Mutating an antibody Fv against a polymerase nucleotidyl transferase domain

Our target is a polymerase nucleotidyl transferase domain-containing protein from the TACK group: MELFRKATLLLRREGVLSIIFFGSRVIGKYKKDSDLDVLIIVRDEAKGLNFSESRIRFLKDTNIYLDTVIMTNTEFENNLALGTVLMGVSIAYCVTYDEINAYEKIENWSKEIRKYGAVLELPYGKFIVGRTIRKCKISFD

Our starting binder is an antibody Fv, with heavy and light variable domains: VH: EVQLVQSGAEVKKPGSSVKVSCKASGYTFTDYAMHWVRQAPGQGLEWIGEINPKNGTKKYNQKFKDRATLTVDKSTSTAYMELSSLRSEDTAVYYCARLSVENDQLYFDVWGQGTLVTVSS VL: DIQMTQSPSSVSASVGDRVTITCKASQSISNYLAWYQQKPGKSPKLLIYKANTLQSGVPSRFSDSGSGTDFTLTISSLQPEDFATYFCQQNLLFPLTFGGGTKVEIK

Computed backbone of the complex, before any changes:
Amino acid sequence: MELFRKATLLLRREGVLSIIFFGSRVIGKYKKDSDLDVLIIVRDEAKGLNFSESRIRFLKDTNIYLDTVIMTNTEFENNLALGTVLMGVSIAYCVTYDEINAYEKIENWSKEIRKYGAVLELPYGKFIVGRTIRKCKISFD
Amino acid sequence: EVQLVQSGAEVKKPGSSVKVSCKASGYTFTDYAMHWVRQAPGQGLEWIGEINPKNGTKKYNQKFKDRATLTVDKSTSTAYMELSSLRSEDTAVYYCARLSVENDQLYFDVWGQGTLVTVSS
Amino acid sequence: DIQMTQSPSSVSASVGDRVTITCKASQSISNYLAWYQQKPGKSPKLLIYKANTLQSGVPSRFSDSGSGTDFTLTISSLQPEDFATYFCQQNLLFPLTFGGGTKVEIK
């Protein structure tokens, strides 16, 4: 949770609409040096936002790589679908900043895709598509 | 054997519409998303959109959103792609492709044979 | 949209040659990349997915490397059946996008 807080504070800025952690560190199946995976949803006009300095600072402060996936809000809505990274995000996610109700959008979409019953194999395990193992919504003020 | 069989080649005038069919066999049609991709002569591949055959939910490449319509008929295990307001640059081979979520990966594991659509005055 | 830039656009090669094809993404796609082979008059066929995993039935002479933005497909010893066009594809987010293709021709 301290990692999520630190990353959130480094990533929040004008144009960011939602910050969503996912992957091994949300699932709890990680090594000490595993990356921290984060989805950043930005306003459409903020597509060019750069997080390199925040990623460098996070690495310096924690010795952990912050692996960022950036989407505009329009891209996010269009990627609540099969065949995108959001299939993996639906397995386990933690929303720490949210202006667009992304938490509920992912939850609803996960219920829709659960009916496939398919297995998604990720580096940190095999998971049933749409079956959320962990979800959280935490605000850092 | 898993197969996707598409309708035959079509010649169309500018401003008209085309509807390409893709009949699926050898698998449970509603378990896999269907995608549509086109290839202009001598060029690369361009994604048109996705339809979830279980509930009819659609996602489009924004380039085609106002002109493309994806539908399915579950009773015949057939997907359809309709493209309206055709232009000469829509001349291409149109493919249906099944998205695999089996074997732990997201990829197009089965493709239709392609349907050539020629748009000429 | 994530643009996929593929090079070279064509290569002339002989049987037994080592062929290298590169693919660059306009932003990081981690390892969400697939390679397809397309022979004339045929639909594409999956070769490699997740930037390092051979599809079942694909010969071991096909390999790739890379992550992030830069990826390479290698054919270690070209065979007669490998003369085809090769495409990369990102599957990170919609719209799904493909490289422009590399035509491998007989010398």

The site centres on the target loop from L80 to T84, its flanking helices and nearby strands. The heavy chain sits around target L82 and reaches Y116, while the light chain lies over target V69, M71 and V85. Numbering is sequential along each chain, and binder residues are always marked heavy or light.

Every structure here is a model, and every outcome a prediction drawn from it rather than a measurement. We compare each candidate with the parent sequence, the best design so far.

1. We begin with heavy L106Y and light L92V. Heavy L106, in CDR-H3, rests on target G83 and M87; light L92, in CDR-L3, touches target V69 and V85 and shares a backbone hydrogen bond with V85. The pair is predicted to be neutral, so the parent sequence stays. The tyrosine adds a hydrogen bond to the target G88 backbone, while the shorter valine keeps its backbone bond but loses its packing. Gains and losses may cancel.

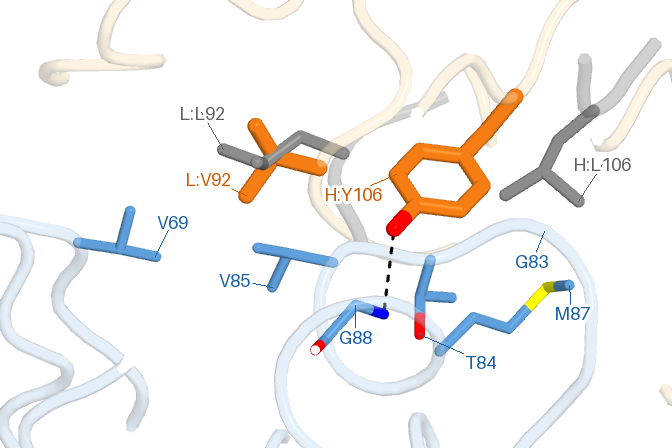
Heavy L106Y and light L92V near target V69, G83, V85, M87 and G88, with old side chains gray, new ones orange and target residues blue. Here and below, any dashes link polar atoms that lie close in one sampled model; the text follows the consensus of the predictions, so the two can differ.

2. Next comes light K50L, at a CDR-L2 lysine that only grazes target L122. Computed binding is essentially unchanged, and we keep the lysine. The leucine finds no lasting contact, suggesting that this position contributes little.

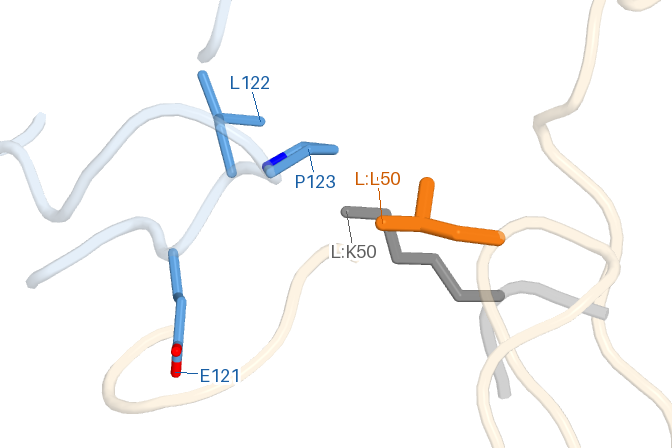
Light K50L beside target E121, L122 and P123.

3. Light S30R replaces a CDR-L1 serine that just brushes target D67. This candidate ranks higher and becomes the parent sequence. The arginine lies against target F22 and D67 and forms salt bridges with D37 and D67. Its length and positive charge probably let it use an acidic patch that serine hardly reaches.

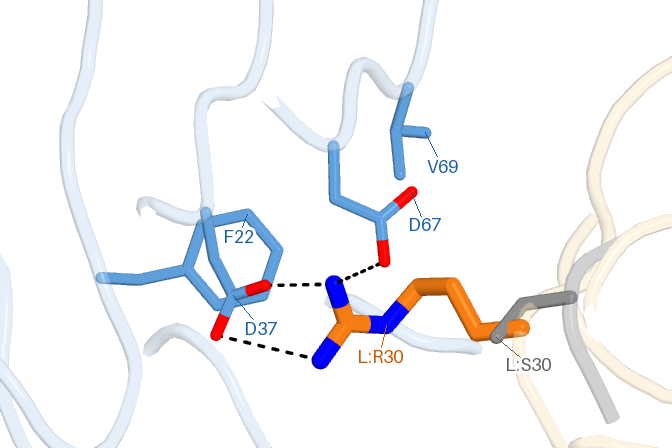
Light S30R with target F22, D37, D67 and V69.

4. Now take heavy D104Y with light R30E. Heavy D104, in CDR-H3, meets target E121 through packing and a backbone hydrogen bond, and light R30 holds the salt bridges we just saw. Computed binding goes down, and neither mutation is kept. The tyrosine contacts target L120 and L122 instead, while the glutamate puts negative charge beside target D67. Repulsion is a likely cost, though the lost backbone bond may matter too.

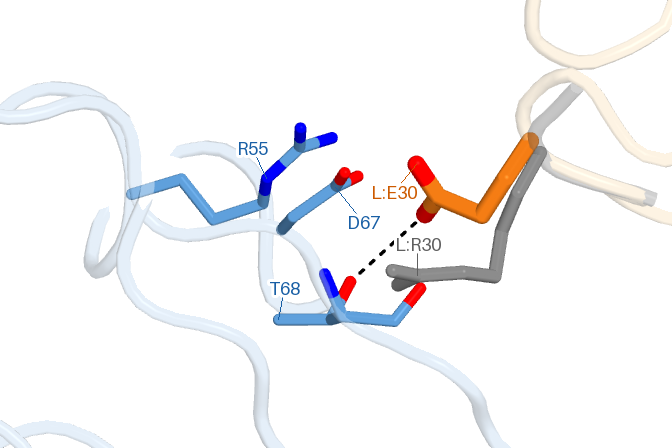
Light R30E near target R55, D67 and T68, with the old binder laid onto the new pose.

5. Heavy E50K reverses the charge of a CDR-H2 residue lying against target L82. It is predicted to be strongly deleterious, and we set it aside. The antibody can no longer be placed reliably, so we have no new contacts to read. Perhaps a longer, positive side chain fits poorly beside that leucine.

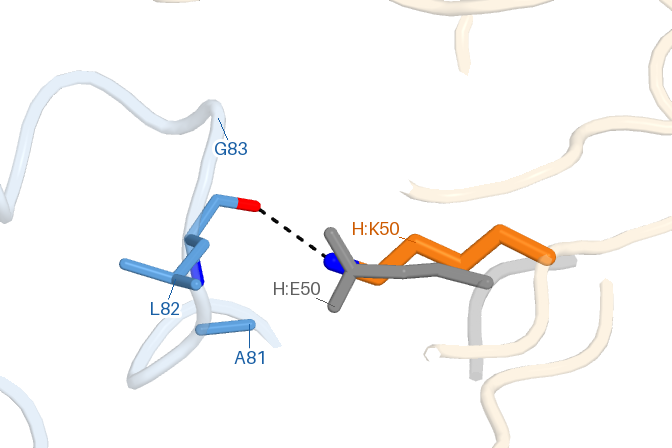
Heavy E50K next to target A81, L82 and G83.

6. Light L92Y and light L93E change neighbouring CDR-L3 leucines, the first on target V69 and V85, the second on M71. The candidate ranks far lower and is dropped. Its binding geometry is uncertain. Tyrosine might crowd the site, or glutamate might bring charge onto a hydrophobic surface; we cannot separate the two.

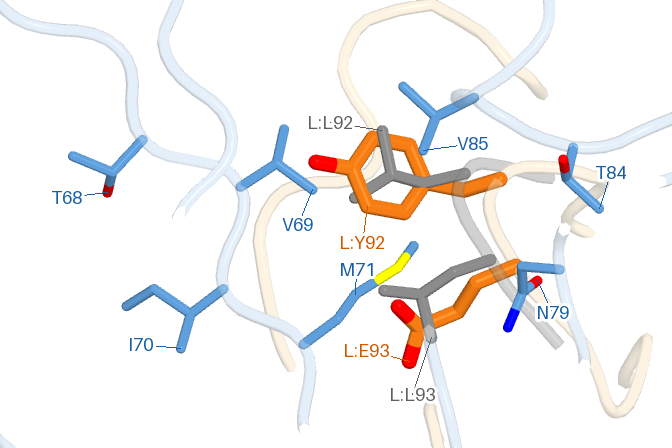
Light L92Y and L93E among target V69, M71, N79 and V85.

7. Heavy H35T alters a CDR-H1 histidine with only a glancing contact to target L82. By the score it is far inferior, so the histidine stays. No dependable complex emerges, and that faint contact does not explain so large an effect. The histidine may support the surrounding antibody loops.

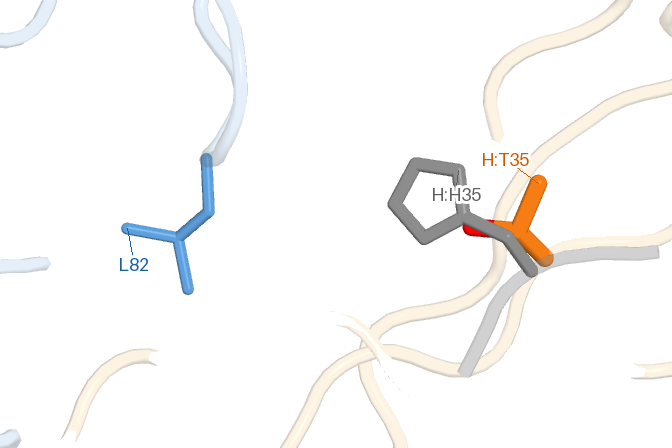
Heavy H35T beside target L82.

8. Light L93F puts an aromatic ring in place of the leucine that touches target M71. Computed binding goes up sharply, giving us a new parent sequence. Phenylalanine keeps M71 and also reaches target V69, E75 and N79, so it probably fills this surface more completely. Hydrogen bonds shift elsewhere too: among other changes, light Q27 gains one to the target I70 backbone and heavy N52 to target Y116, while heavy K54 loses one to the target K115 backbone.

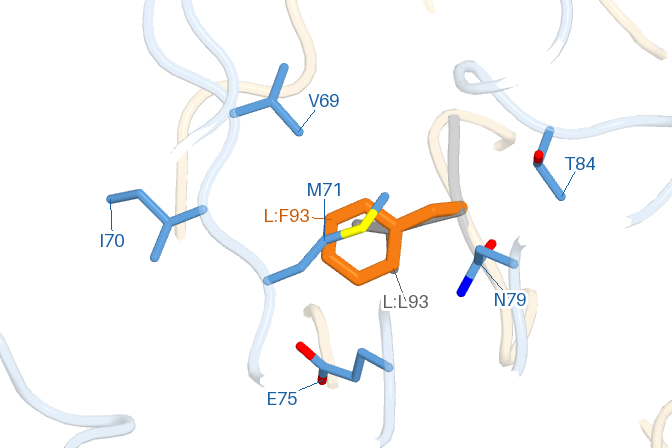
Light L93F with target V69, M71, E75 and N79.

9. Here we pair heavy N52V with light F93I. Heavy N52, in CDR-H2, touches target L82 and Y116 and hydrogen-bonds to the latter; light F93 covers the patch around target M71. The result is inferior by the score and is not carried forward. Valine preserves the packing without the hydrogen bond, and isoleucine reaches only M71. Either loss could contribute.

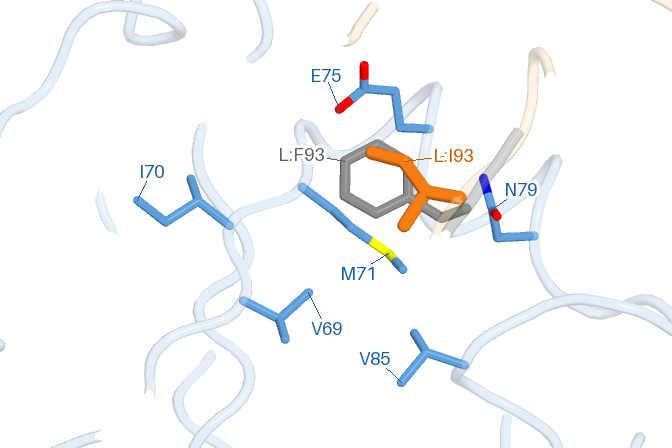
Light F93I near target V69, M71, E75 and N79.

10. Consider light R30D with light L92K. The arginine pairs with target D37 and D67, and the leucine sits on target V69 and V85. Computed binding goes down steeply, and the parent sequence stands. The modelled arrangement is too uncertain to show contacts, but chemistry suggests two problems: an acid facing acids, and a charge facing valines.

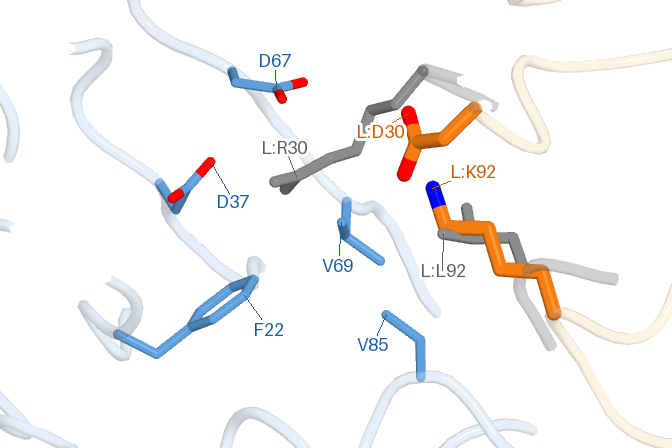
Light R30D and L92K with target F22, D37, D67, V69 and V85.

11. Heavy N55V changes a CDR-H2 residue with no stable target contact, while light F93H changes the ring spanning target V69, M71, E75 and N79. Together they are predicted to be strongly deleterious, and both are discarded. Valine picks up target E112, but histidine holds only M71 and N79, and light Q27 loses its hydrogen bond. The smaller, more polar ring is a plausible cause, though it is not tested alone.

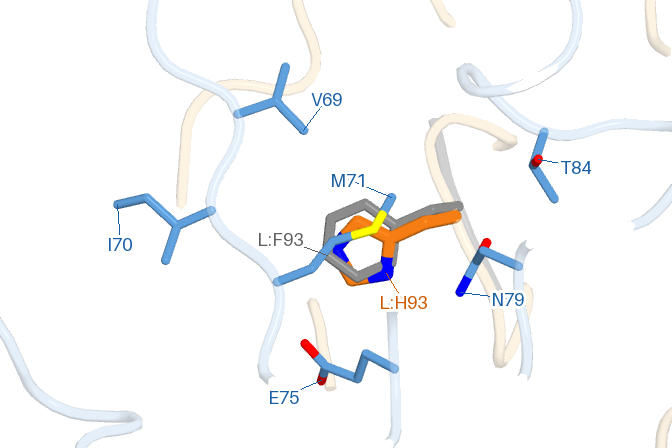
Light F93H among target V69, M71, E75 and N79.

12. Heavy N52L returns us to the asparagine that touches target L82 and hydrogen-bonds to Y116. The candidate ranks about level with the parent sequence, which we retain. Leucine contacts both residues without that bond, while heavy K54 gains hydrogen bonds to target K115 and Y116. The asparagine's bond seems replaceable, hinting that light F93I was the costlier mutation in candidate 9.

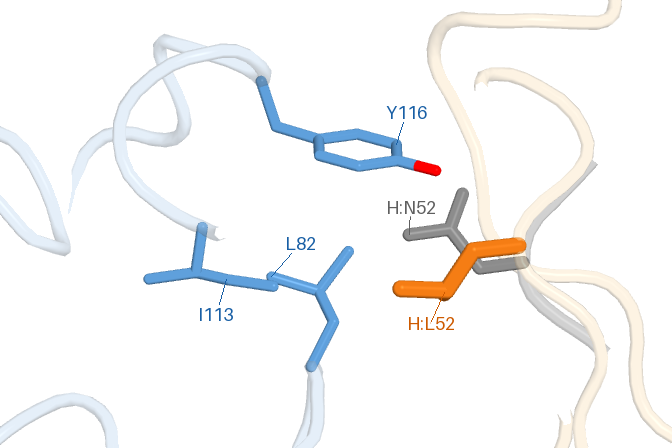
Heavy N52L with target L82, I113 and Y116.

13. Light Q27L replaces the CDR-L1 glutamine that hydrogen-bonds to the backbone of target I70. It ranks lower, so glutamine remains. Leucine's side chain cannot make that bond and settles on nothing else in the target. That is the simplest explanation, although hydrogen bonds also rearrange elsewhere.

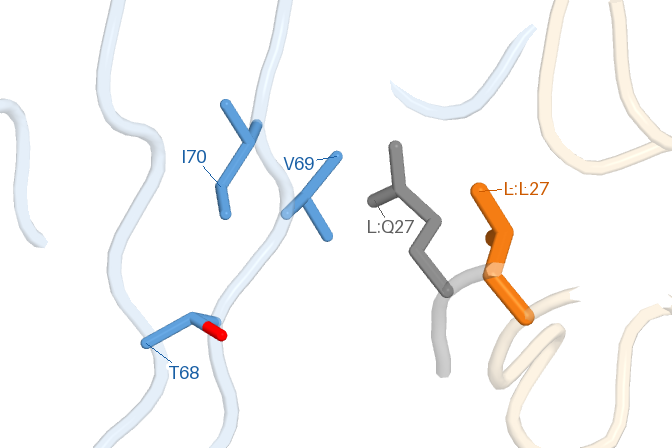
Light Q27L beside target T68, V69 and I70.

14. In CDR-H3 we now combine heavy V101I and heavy L106G. The valine skims target V119 and L120, and the leucine rests on target G83, T84 and M87. The combination is predicted to be beneficial and becomes the parent sequence. Isoleucine packs against target L82 and M87, glycine scarcely meets G83, and target L82 trades its contact with heavy N52 for one with heavy L99. Removing bulk may let the loop settle differently, but neither mutation can take the credit alone.

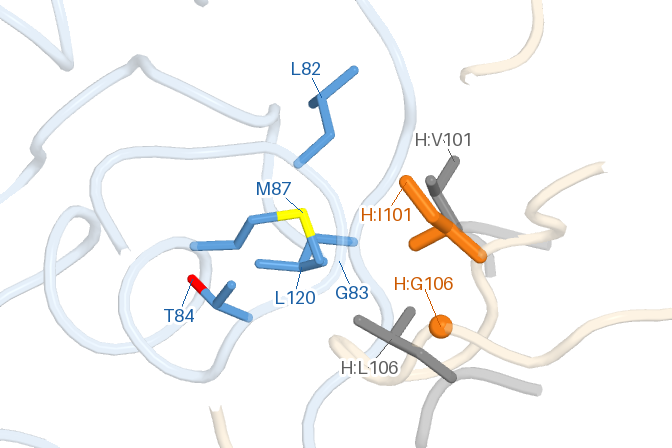
Heavy V101I and L106G around target L82, G83, T84, M87 and L120.

15. Heavy N103D puts a negative charge on a CDR-H3 residue that lies against target E121. By the score it is about equivalent, and the parent sequence is unchanged. Aspartate makes no persistent contact, so the original one was probably worth little.

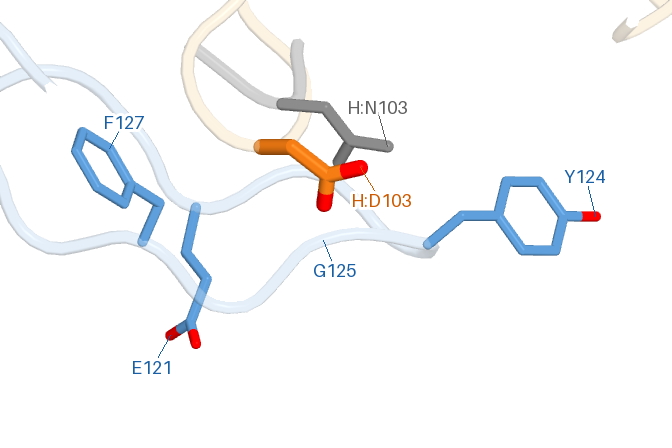
Heavy N103D near target E121, Y124, G125 and F127.

The best design is candidate 14, carrying light S30R, light L93F, heavy V101I and heavy L106G. It ranks far higher than the start, and its interface is predicted with confidence.

Its sequence is: VH: EVQLVQSGAEVKKPGSSVKVSCKASGYTFTDYAMHWVRQAPGQGLEWIGEINPKNGTKKYNQKFKDRATLTVDKSTSTAYMELSSLRSEDTAVYYCARLSIENDQGYFDVWGQGTLVTVSS VL: DIQMTQSPSSVSASVGDRVTITCKASQSIRNYLAWYQQKPGKSPKLLIYKANTLQSGVPSRFSDSGSGTDFTLTISSLQPEDFATYFCQQNLFFPLTFGGGTKVEIK

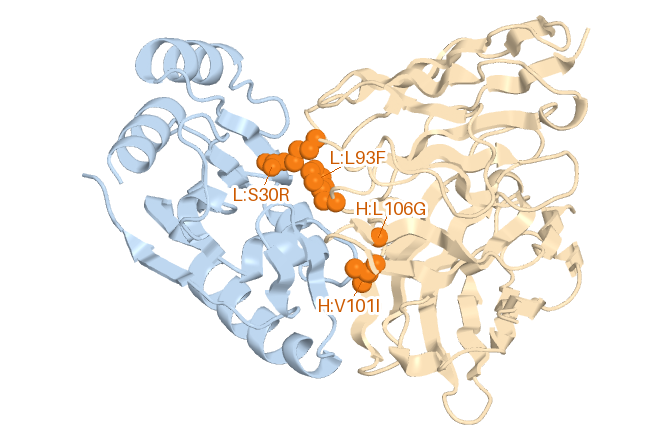
The final complex, with the target pale blue, the binder pale orange and side chains that differ from the start as orange spheres.

So what does this target want? On the light chain, the predictions favor a long, positive side chain at light 30, facing target D37 and D67, and a large, nonpolar ring at light 93, over target V69 and M71. They favor keeping a hydrogen-bonding side chain at light 27. Light L92 and light F94 complete this surface, combining hydrophobic packing with backbone hydrogen bonds to target V85 and N79, respectively.

On the heavy chain, they favor hydrophobic packing around target L82 and M87, with heavy I101 and heavy G106 taken together, and with heavy E50 and heavy H35 retained. Heavy 52, heavy 103 and light 50 each tolerate the single mutation tried there.

The predictions argue against lysine at heavy 50 and threonine at heavy 35. With the caution that these come from paired mutations, they also disfavor acids at light 30, tyrosine or lysine at light 92, and smaller or more polar side chains at light 93.